# A nanobody against a Gallionella protein E-like domain

The site combines exposed hydrophobic side chains on a set of strands and a neighbouring helix with acidic and basic residues close by. A binder has to cover the greasy surface while accommodating those charges. The target is a surface-adhesin protein E-like domain-containing protein from Gallionella, and the binder is a nanobody.

Target sequence: MQAARESSVAMFKYLLVLLLVCTNASAAWQHVGGDKDESAYVDSVVHRDRDRVKMWALFDLKAAHAFGDMAYLSMKIQREYHCRDKKSRIVAMQAYAKNMGEGELIYSNNAREKWQAVQSDSVEEMLWNMACKSSS

Starting nanobody: QVQLQESGGGSVQAGGSLRLSCVASGSISSLIFTDWYRQAPGKQRELVAGIFGEGPINYGDFVKGRFTISRDNAKNTVYLQMDSLKPEDTAVYYCAALFLSKKLTLYDYWGHGTQVTVSS

Predicted complex (target, then binder):
């Protein structure tokens, strides 16, 4: 699963770009959910472009999860939101060997979903509200 | 609770076709992956096909255009159409899903598997 979901050439190119940008990066994780076995956070610093917002969510686990060939203690998922049209899509996912997005990057996928309508009373609506209804 | 149920397995002659179904029940409004895996006796489990969110589809290299994954969101069902079957495709086929709960927790579920047997 890991190899089938990752392009090593694309990751190498992005690593070079990330080295140039990492001097500014600082996540401010805000706890927003979970249970006794895991915690969910969103990055309070979102990336805005007019009606579109990108927001990272981090899922942090007390015990490693296995899904296919992935074994990870944390996962970051970036969604893009179309705030006016109430749509969302996943645009990046990263799984990490250690908690809180640290350690070895086990899996990375930058393939973008198609846009989907955000359904009422859904997890996507909860996240859309957090991303879109913050003061602009 | 989310449950996954596979169906559509069985025996078929080489060159034949089967359509597997994976029906999800429960609250799965935030599905991240839906995948089909297979495992033959004495071999490691391998990805057959997967859908990432509502977008990209991936296939294992051995598929070579013979299988097609699809989803019917109205029925909470993921299908694997398997054509031009070969004896090497004999395995137990598993449906798996990773989703995000309303408590913002990650859950993975695996079906019980369905046997596919392809004879010469």

Every structure and binding outcome here is computed, not measured. Numbering is sequential along each chain, with no antibody scheme. All replacements are in the binder, and each mutant is compared with the parent sequence, the best design up to that point.

## 1. N58G/L100M/L104W

Should N58G/L100M/L104W be made, recognition of the target is predicted to deteriorate sharply. The mutant has no reliable pose. In the parent's CDR3, Leu100 rests on the target's Phe59 and Val123, while Leu104 nestles among the target's Val32, Gly33, Ala40, Met126 and Leu127. Asn58 in CDR2 makes no lasting contact. Tryptophan may be too large for the space at 104, though the three effects cannot be separated.

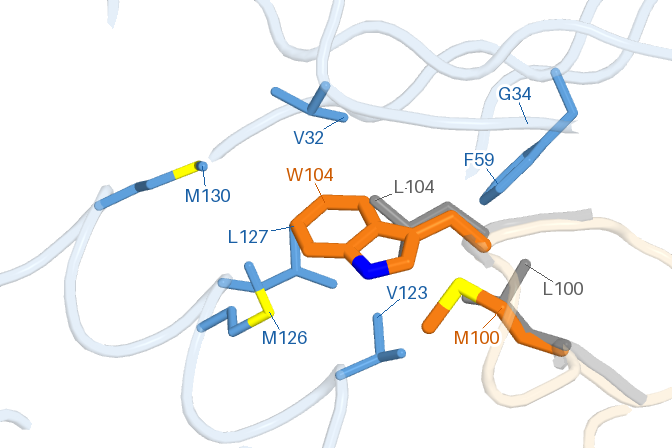
L104W and L100M near the target's Val32, Phe59, Val123 and Met126, with old side chains gray, new ones orange and target residues blue. These views use one predicted model apiece and draw its polar contacts as dashes; only those that persist from model to model count as bonds in the text.

## 2. Y107F

After Y107F, predicted affinity is about the same. The binder's Tyr107, in CDR3, only grazes the target's Asp35, and phenylalanine makes no persistent contact. The hydroxyl seems to contribute little, and the parent sequence stays.

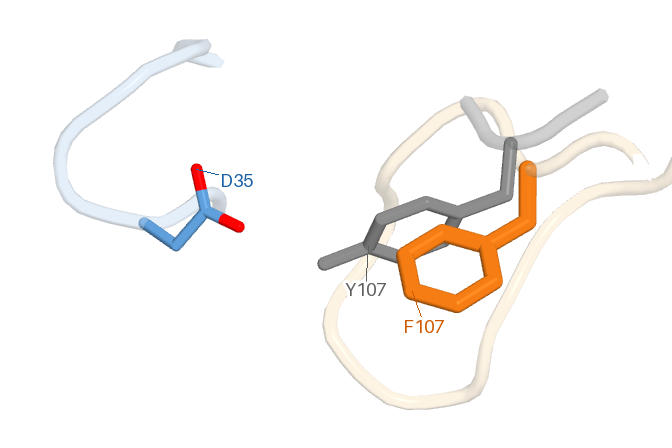
Y107F beside the target's Asp35.

## 3. F52L/S101K/L106G

Compared with the parent sequence, F52L/S101K/L106G produces much looser predicted binding. No dependable pose emerges. The parent's Phe52, in CDR2, covers the target's Ile90, Met93 and Asn109, and its Leu106 lies against the target's Phe59 and Met75. Ser101 is peripheral. Shrinking two packing side chains together plausibly removes too much hydrophobic surface, although the added lysine may also matter.

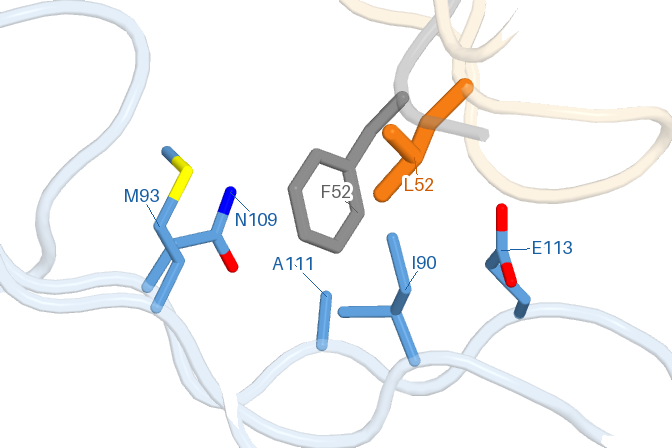
F52L laid onto the earlier design's pose, near the target's Ile90, Met93 and Asn109.

## 4. Y107K

After Y107K, the binder is predicted to hold the target more tightly than the parent sequence does. Lysine forms a salt bridge with the target's Asp35, which tyrosine merely brushed, and the binder's Asp108 gains a hydrogen bond to the target's His65. Since one aromatic ring does no better than another here, positive charge facing this acidic loop is the likely advantage. This mutant becomes the parent sequence.

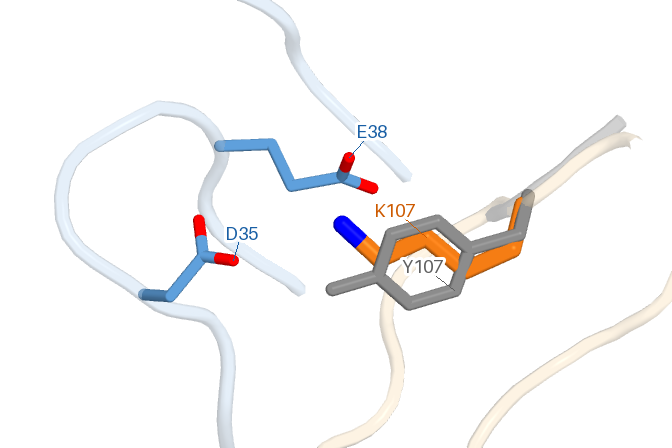
Y107K with the target's Asp35 and Glu38.

## 5. S101G/K107Y

Should S101G/K107Y be made, modelled recognition deteriorates. Restoring tyrosine removes the salt bridge to the target's Asp35, while glycine at 101 skims the target's Val123 much as serine does. The lost charge is the likelier cause, because this reverses the preceding gain. Lys107 is kept.

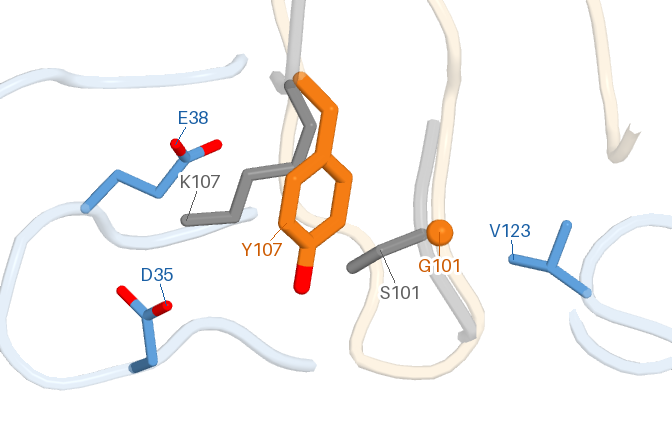
K107Y and S101G with the target's Asp35, Glu38 and Val123.

## 6. L106Y

After L106Y, computed affinity is lower. Tyrosine keeps leucine's backbone hydrogen bond to the target's Glu38 and its packing on Phe59 and Met75, and also reaches the target's Ile77 and Arg79. These additions do not explain the decline. The binder's Leu104 loses contact with the target's Ala40, so the larger ring may displace CDR3. Leucine stays.

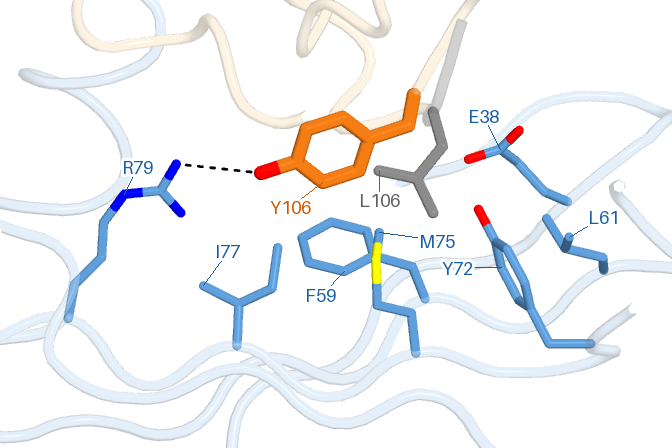
L106Y among the target's Phe59, Met75, Ile77 and Arg79.

## 7. L98Y/L104Y/L106E

Set against the parent sequence, L98Y/L104Y/L106E produces far looser predicted binding. The mutant cannot be placed with confidence. All three CDR3 leucines face hydrophobic target residues: Leu98 meets Phe67, Leu104 the pocket around Val32, and Leu106 meets Phe59 and Met75. Crowding by the tyrosines and burial of the glutamate are both plausible costs, and the mutant is dropped.

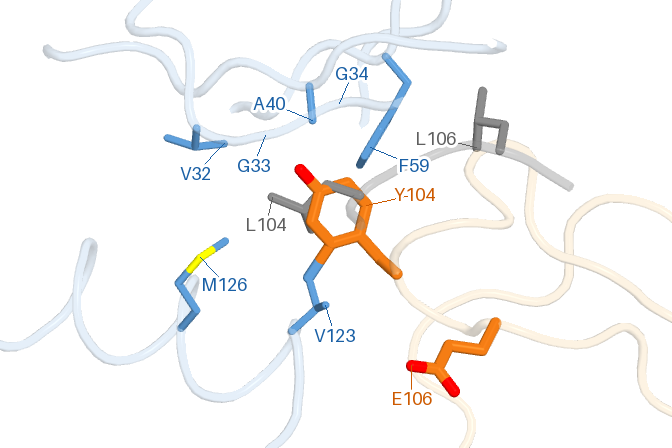
L104Y and L106E near the target's Val32, Ala40, Phe59 and Met126.

## 8. S30R/I32F/K107E

After S30R/I32F/K107E, the modelled binder holds on much more loosely than the parent sequence does. In CDR1, arginine trades serine's hydrogen bonds to the target's Glu124 for bonds to Glu113 and Gln116. Phe32 spreads from the target's Ile77 onto Ile90 and Met93. Glu107 forfeits the salt bridge and brings negative charge toward the acidic loop. That reversal probably hurts, but CDR1 may share responsibility.

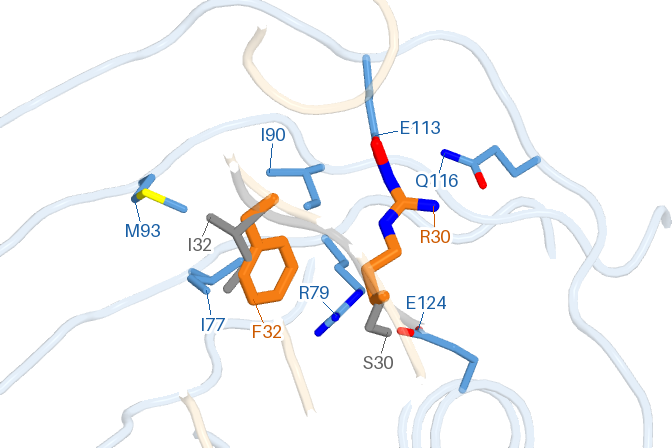
S30R and I32F with the target's Ile77, Ile90, Glu113 and Glu124.

## 9. E54D/G55V

Should E54D/G55V be made, recognition is expected to improve. In CDR2, Val55 packs on the target's Ala111, where glycine offered no steady contact. Glu54 had a backbone hydrogen bond to the target's Glu113 and touched Gln116; the shorter Asp54 lies against Glu113 and bonds to the backbone of Lys114. This brings like charges together, but the binder's framework Arg71 now pairs with Glu113 and may compensate. Both replacements enter the parent sequence, their separate contributions unknown.

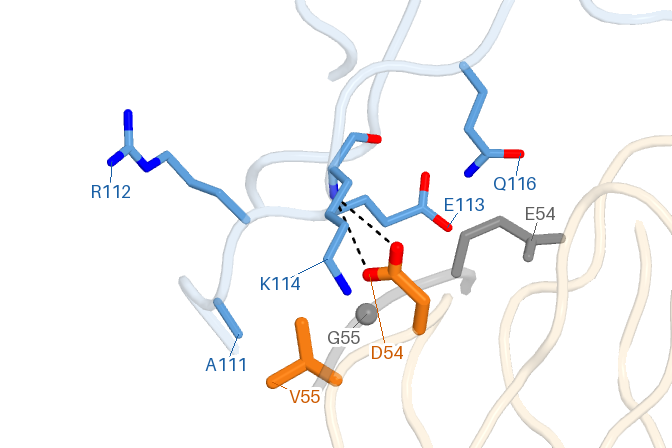
E54D and G55V beside the target's Ala111, Glu113 and Lys114.

## 10. K103L

After K103L, predicted affinity is essentially unchanged. This CDR3 position bonds to the target's Gly34 backbone to backbone, which either residue can do. The side chain appears to matter little, and lysine remains.

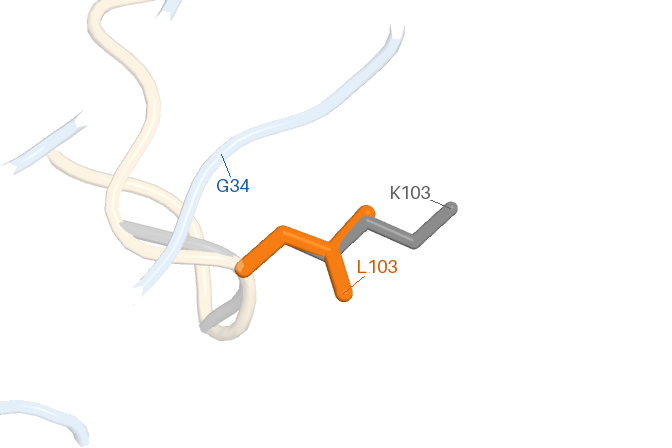
K103L next to the target's Gly34.

## 11. D35M/F52V/L100Y

Relative to the parent sequence, D35M/F52V/L100Y produces looser modelled binding. The binder's Met35 touches the target's Phe67, as aspartate does. Val52 keeps the target's Met93 and Ala111 but no longer reaches Ile90 or Asn109. Tyr100 adds packing on the target's Leu127 and a hydrogen bond to Arg79. Reduced coverage at 52 may outweigh those additions, though no replacement is isolated. None is kept.

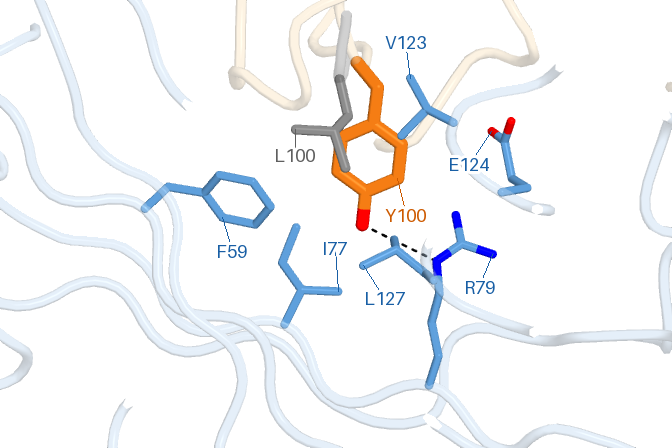
L100Y with the target's Phe59, Arg79, Val123 and Leu127.

## 12. S30Y/F52S/I57L

After S30Y/F52S/I57L, the binder is expected to grip more loosely than the parent sequence does. Ser52 hardly reaches the patch around the target's Met93 that phenylalanine covers. Tyr30 exchanges serine's hydrogen bonds to the target's Arg79 and Glu124 for one to Glu113, and the binder's Arg71 loses its salt bridge. Leu57 settles onto the target's Asn109. Uncovering the hydrophobic patch is a reasonable suspect, and the parent stands.

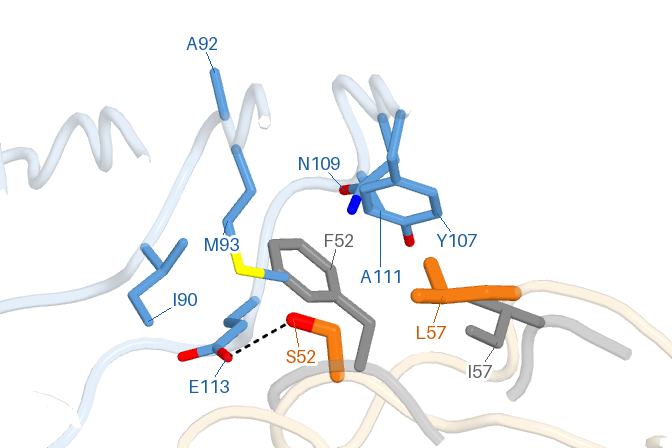
F52S and I57L near the target's Ile90, Met93 and Asn109.

## 13. S29F/F99L/K102R

Should S29F/F99L/K102R be made, predicted recognition improves. In CDR1, Ser29 offered a hydrogen bond to the target's Glu124; phenylalanine instead lies across the helix at Val123, Glu124 and Leu127, and against Arg79. Position 99 makes no stable contact either way, and Arg102 gives up lysine's hydrogen bond to the backbone of the target's Asp121. The binder's Lys107 also gains the target's Glu38 as a partner. The new ring is the most plausible benefit, though it is not tested alone. All three replacements join the parent sequence.

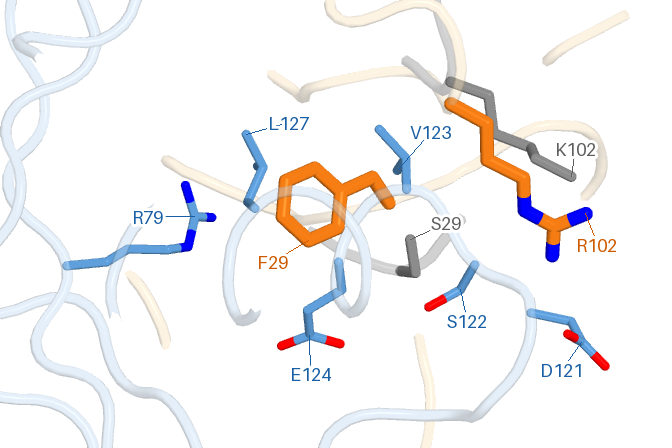
S29F and K102R with the target's Arg79, Asp121, Val123, Glu124 and Leu127.

## 14. D54W/K107S

After D54W/K107S, modelled affinity is lower. Tryptophan still packs on the target's Glu113 and Lys114 and removes the like-charge pairing, but loses the hydrogen bond to the Lys114 backbone. Serine abandons the salt bridges to the target's Asp35 and Glu38. The result fits the earlier preference for lysine at 107, although either replacement could contribute. Neither is retained.

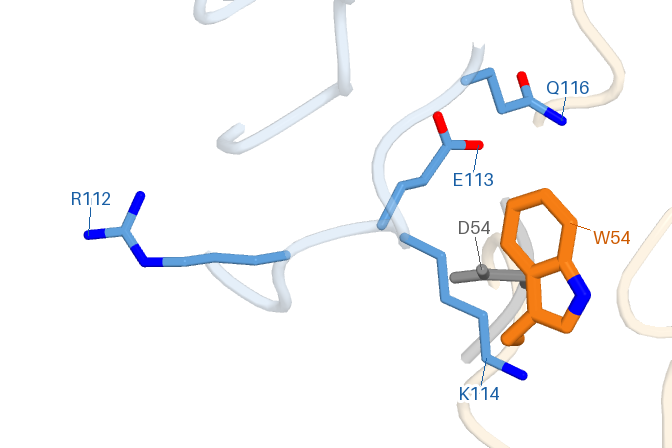
D54W beside the target's Glu113 and Lys114.

## 15. F52Y/L100M

Compared with the parent sequence, F52Y/L100M produces looser computed binding. Tyr52 keeps most of phenylalanine's contacts but loses the target's Ile90, perhaps because a hydroxyl suits that surface poorly. Met100 stays on the target's Phe59 and extends to Arg79. These modest changes do not clearly explain the decline, and the parent is unchanged.

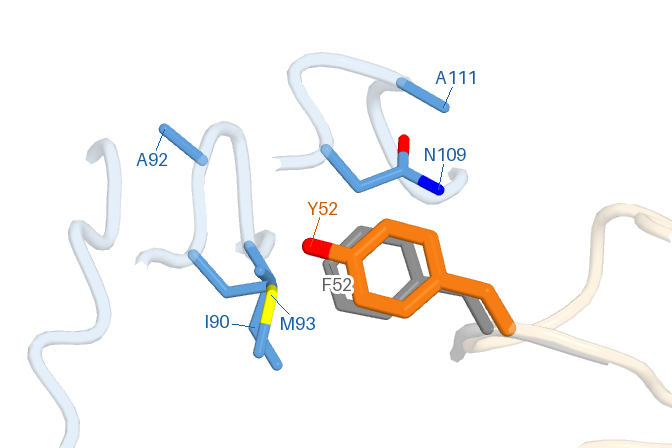
F52Y with the target's Ile90, Met93, Asn109 and Ala111.

## 16. L98I/D108E

After L98I/D108E, the binder is predicted to hold on about as tightly as the parent sequence does. Ile98 keeps the target's Phe67 but lets go of Met75. The longer Glu108 preserves aspartate's contacts with the target's His65 and Phe67 and adds a hydrogen bond to Tyr72. The effects may cancel or both be small, and the parent stays.

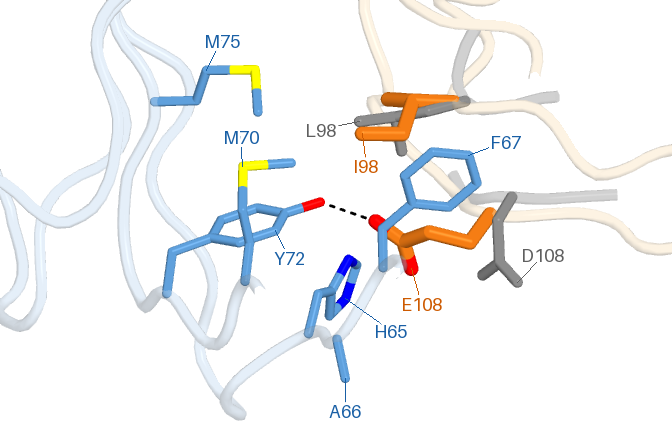
D108E and L98I near the target's His65, Phe67, Tyr72 and Met75.

## 17. I32D

Should I32D be made, recognition is expected to deteriorate severely. The binder's Ile32 packs on the target's Ile77. Aspartate gains a salt bridge to the target's Arg79 but sits against Ile77 and Ile90, while the binder's Phe29 loses much of its packing. The ion pair probably cannot repay the cost of stripping water from a carboxylate and disturbing CDR1. Isoleucine is retained.

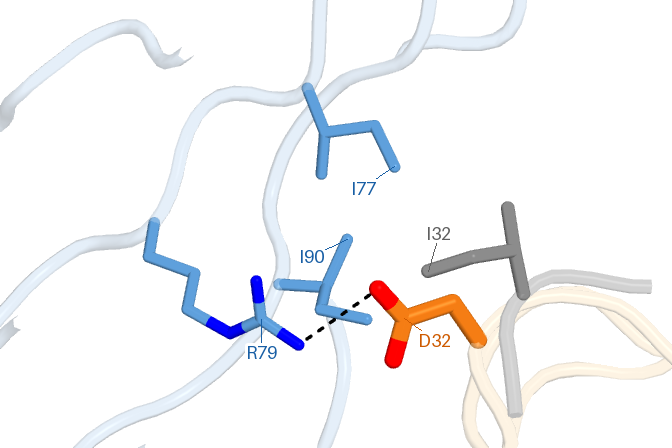
I32D among the target's Ile77, Arg79 and Ile90.

## 18. F33A/L99F/R102K

After F33A/L99F/R102K, predicted affinity is lower. The binder's Phe33 spans the target's Phe67, Met70, Met93 and Tyr107, whereas alanine reaches only Phe67. Position 99 remains out of contact, and Lys102 forms a salt bridge with the target's Asp121. The binder's Phe29 again loses much of its packing. Removing the ring at 33 is the likeliest cause, though the two reversions could contribute. The mutant is set aside.

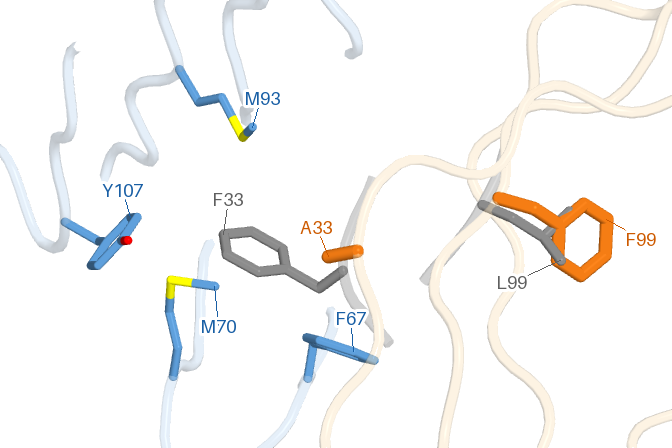
F33A and L99F, with the target's Phe67, Met70, Met93 and Tyr107.

## The final design

The best design overall is mutant 13, carrying S29F/E54D/G55V/F99L/K102R/Y107K. It is predicted to bind far better than the starting nanobody, with a confidently modelled interface.

Final sequence: QVQLQESGGGSVQAGGSLRLSCVASGSIFSLIFTDWYRQAPGKQRELVAGIFGDVPINYGDFVKGRFTISRDNAKNTVYLQMDSLKPEDTAVYYCAALLLSRKLTLKDYWGHGTQVTVSS

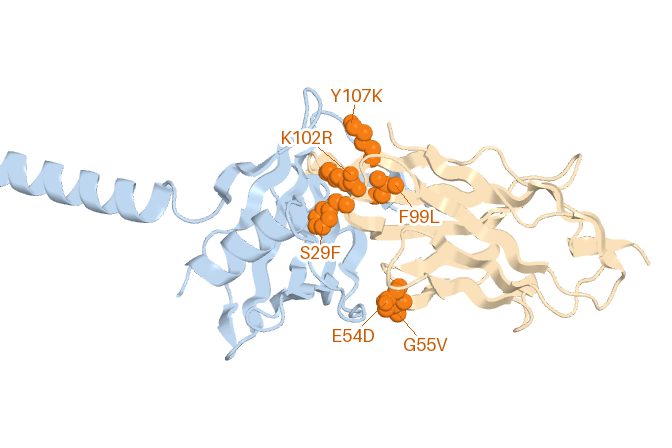
The whole final complex, with the target pale blue, the binder pale orange and side chains that differ from the start as orange spheres.

## What this target wants

The predictions favor a hydrophobic core built from all three CDRs. The binder's Phe33 and Phe52 cover the strands around the target's Met93, Phe29 lies on the helix, Ile32 meets the target's Ile77, and Val55 meets its Ala111. In CDR3, leucines at 98, 100, 104 and 106 fit the surface from the target's Phe67 across Phe59 to Val32. Support for most of these choices comes from combined replacements, so their individual weights remain uncertain.

At the rim, the clearest predicted preference is lysine at binder position 107, facing the target's Asp35 and Glu38. The favored design also has Asp54 bonding to the target's backbone, Arg71 paired with the target's Glu113, and an acid at 108 beside the target's His65. Position 103 works through its backbone and accepts lysine or leucine.

The predictions argue against a carboxylate at 32 or tyrosine at 106, even though each adds a polar bond to the target's Arg79. More tentatively, they discourage smaller side chains at 33 and 52, bulky aromatics at 104, and negative charge at 106 or 107. They favor keeping the core closely fitted and nonpolar, with complementary charges at its edge.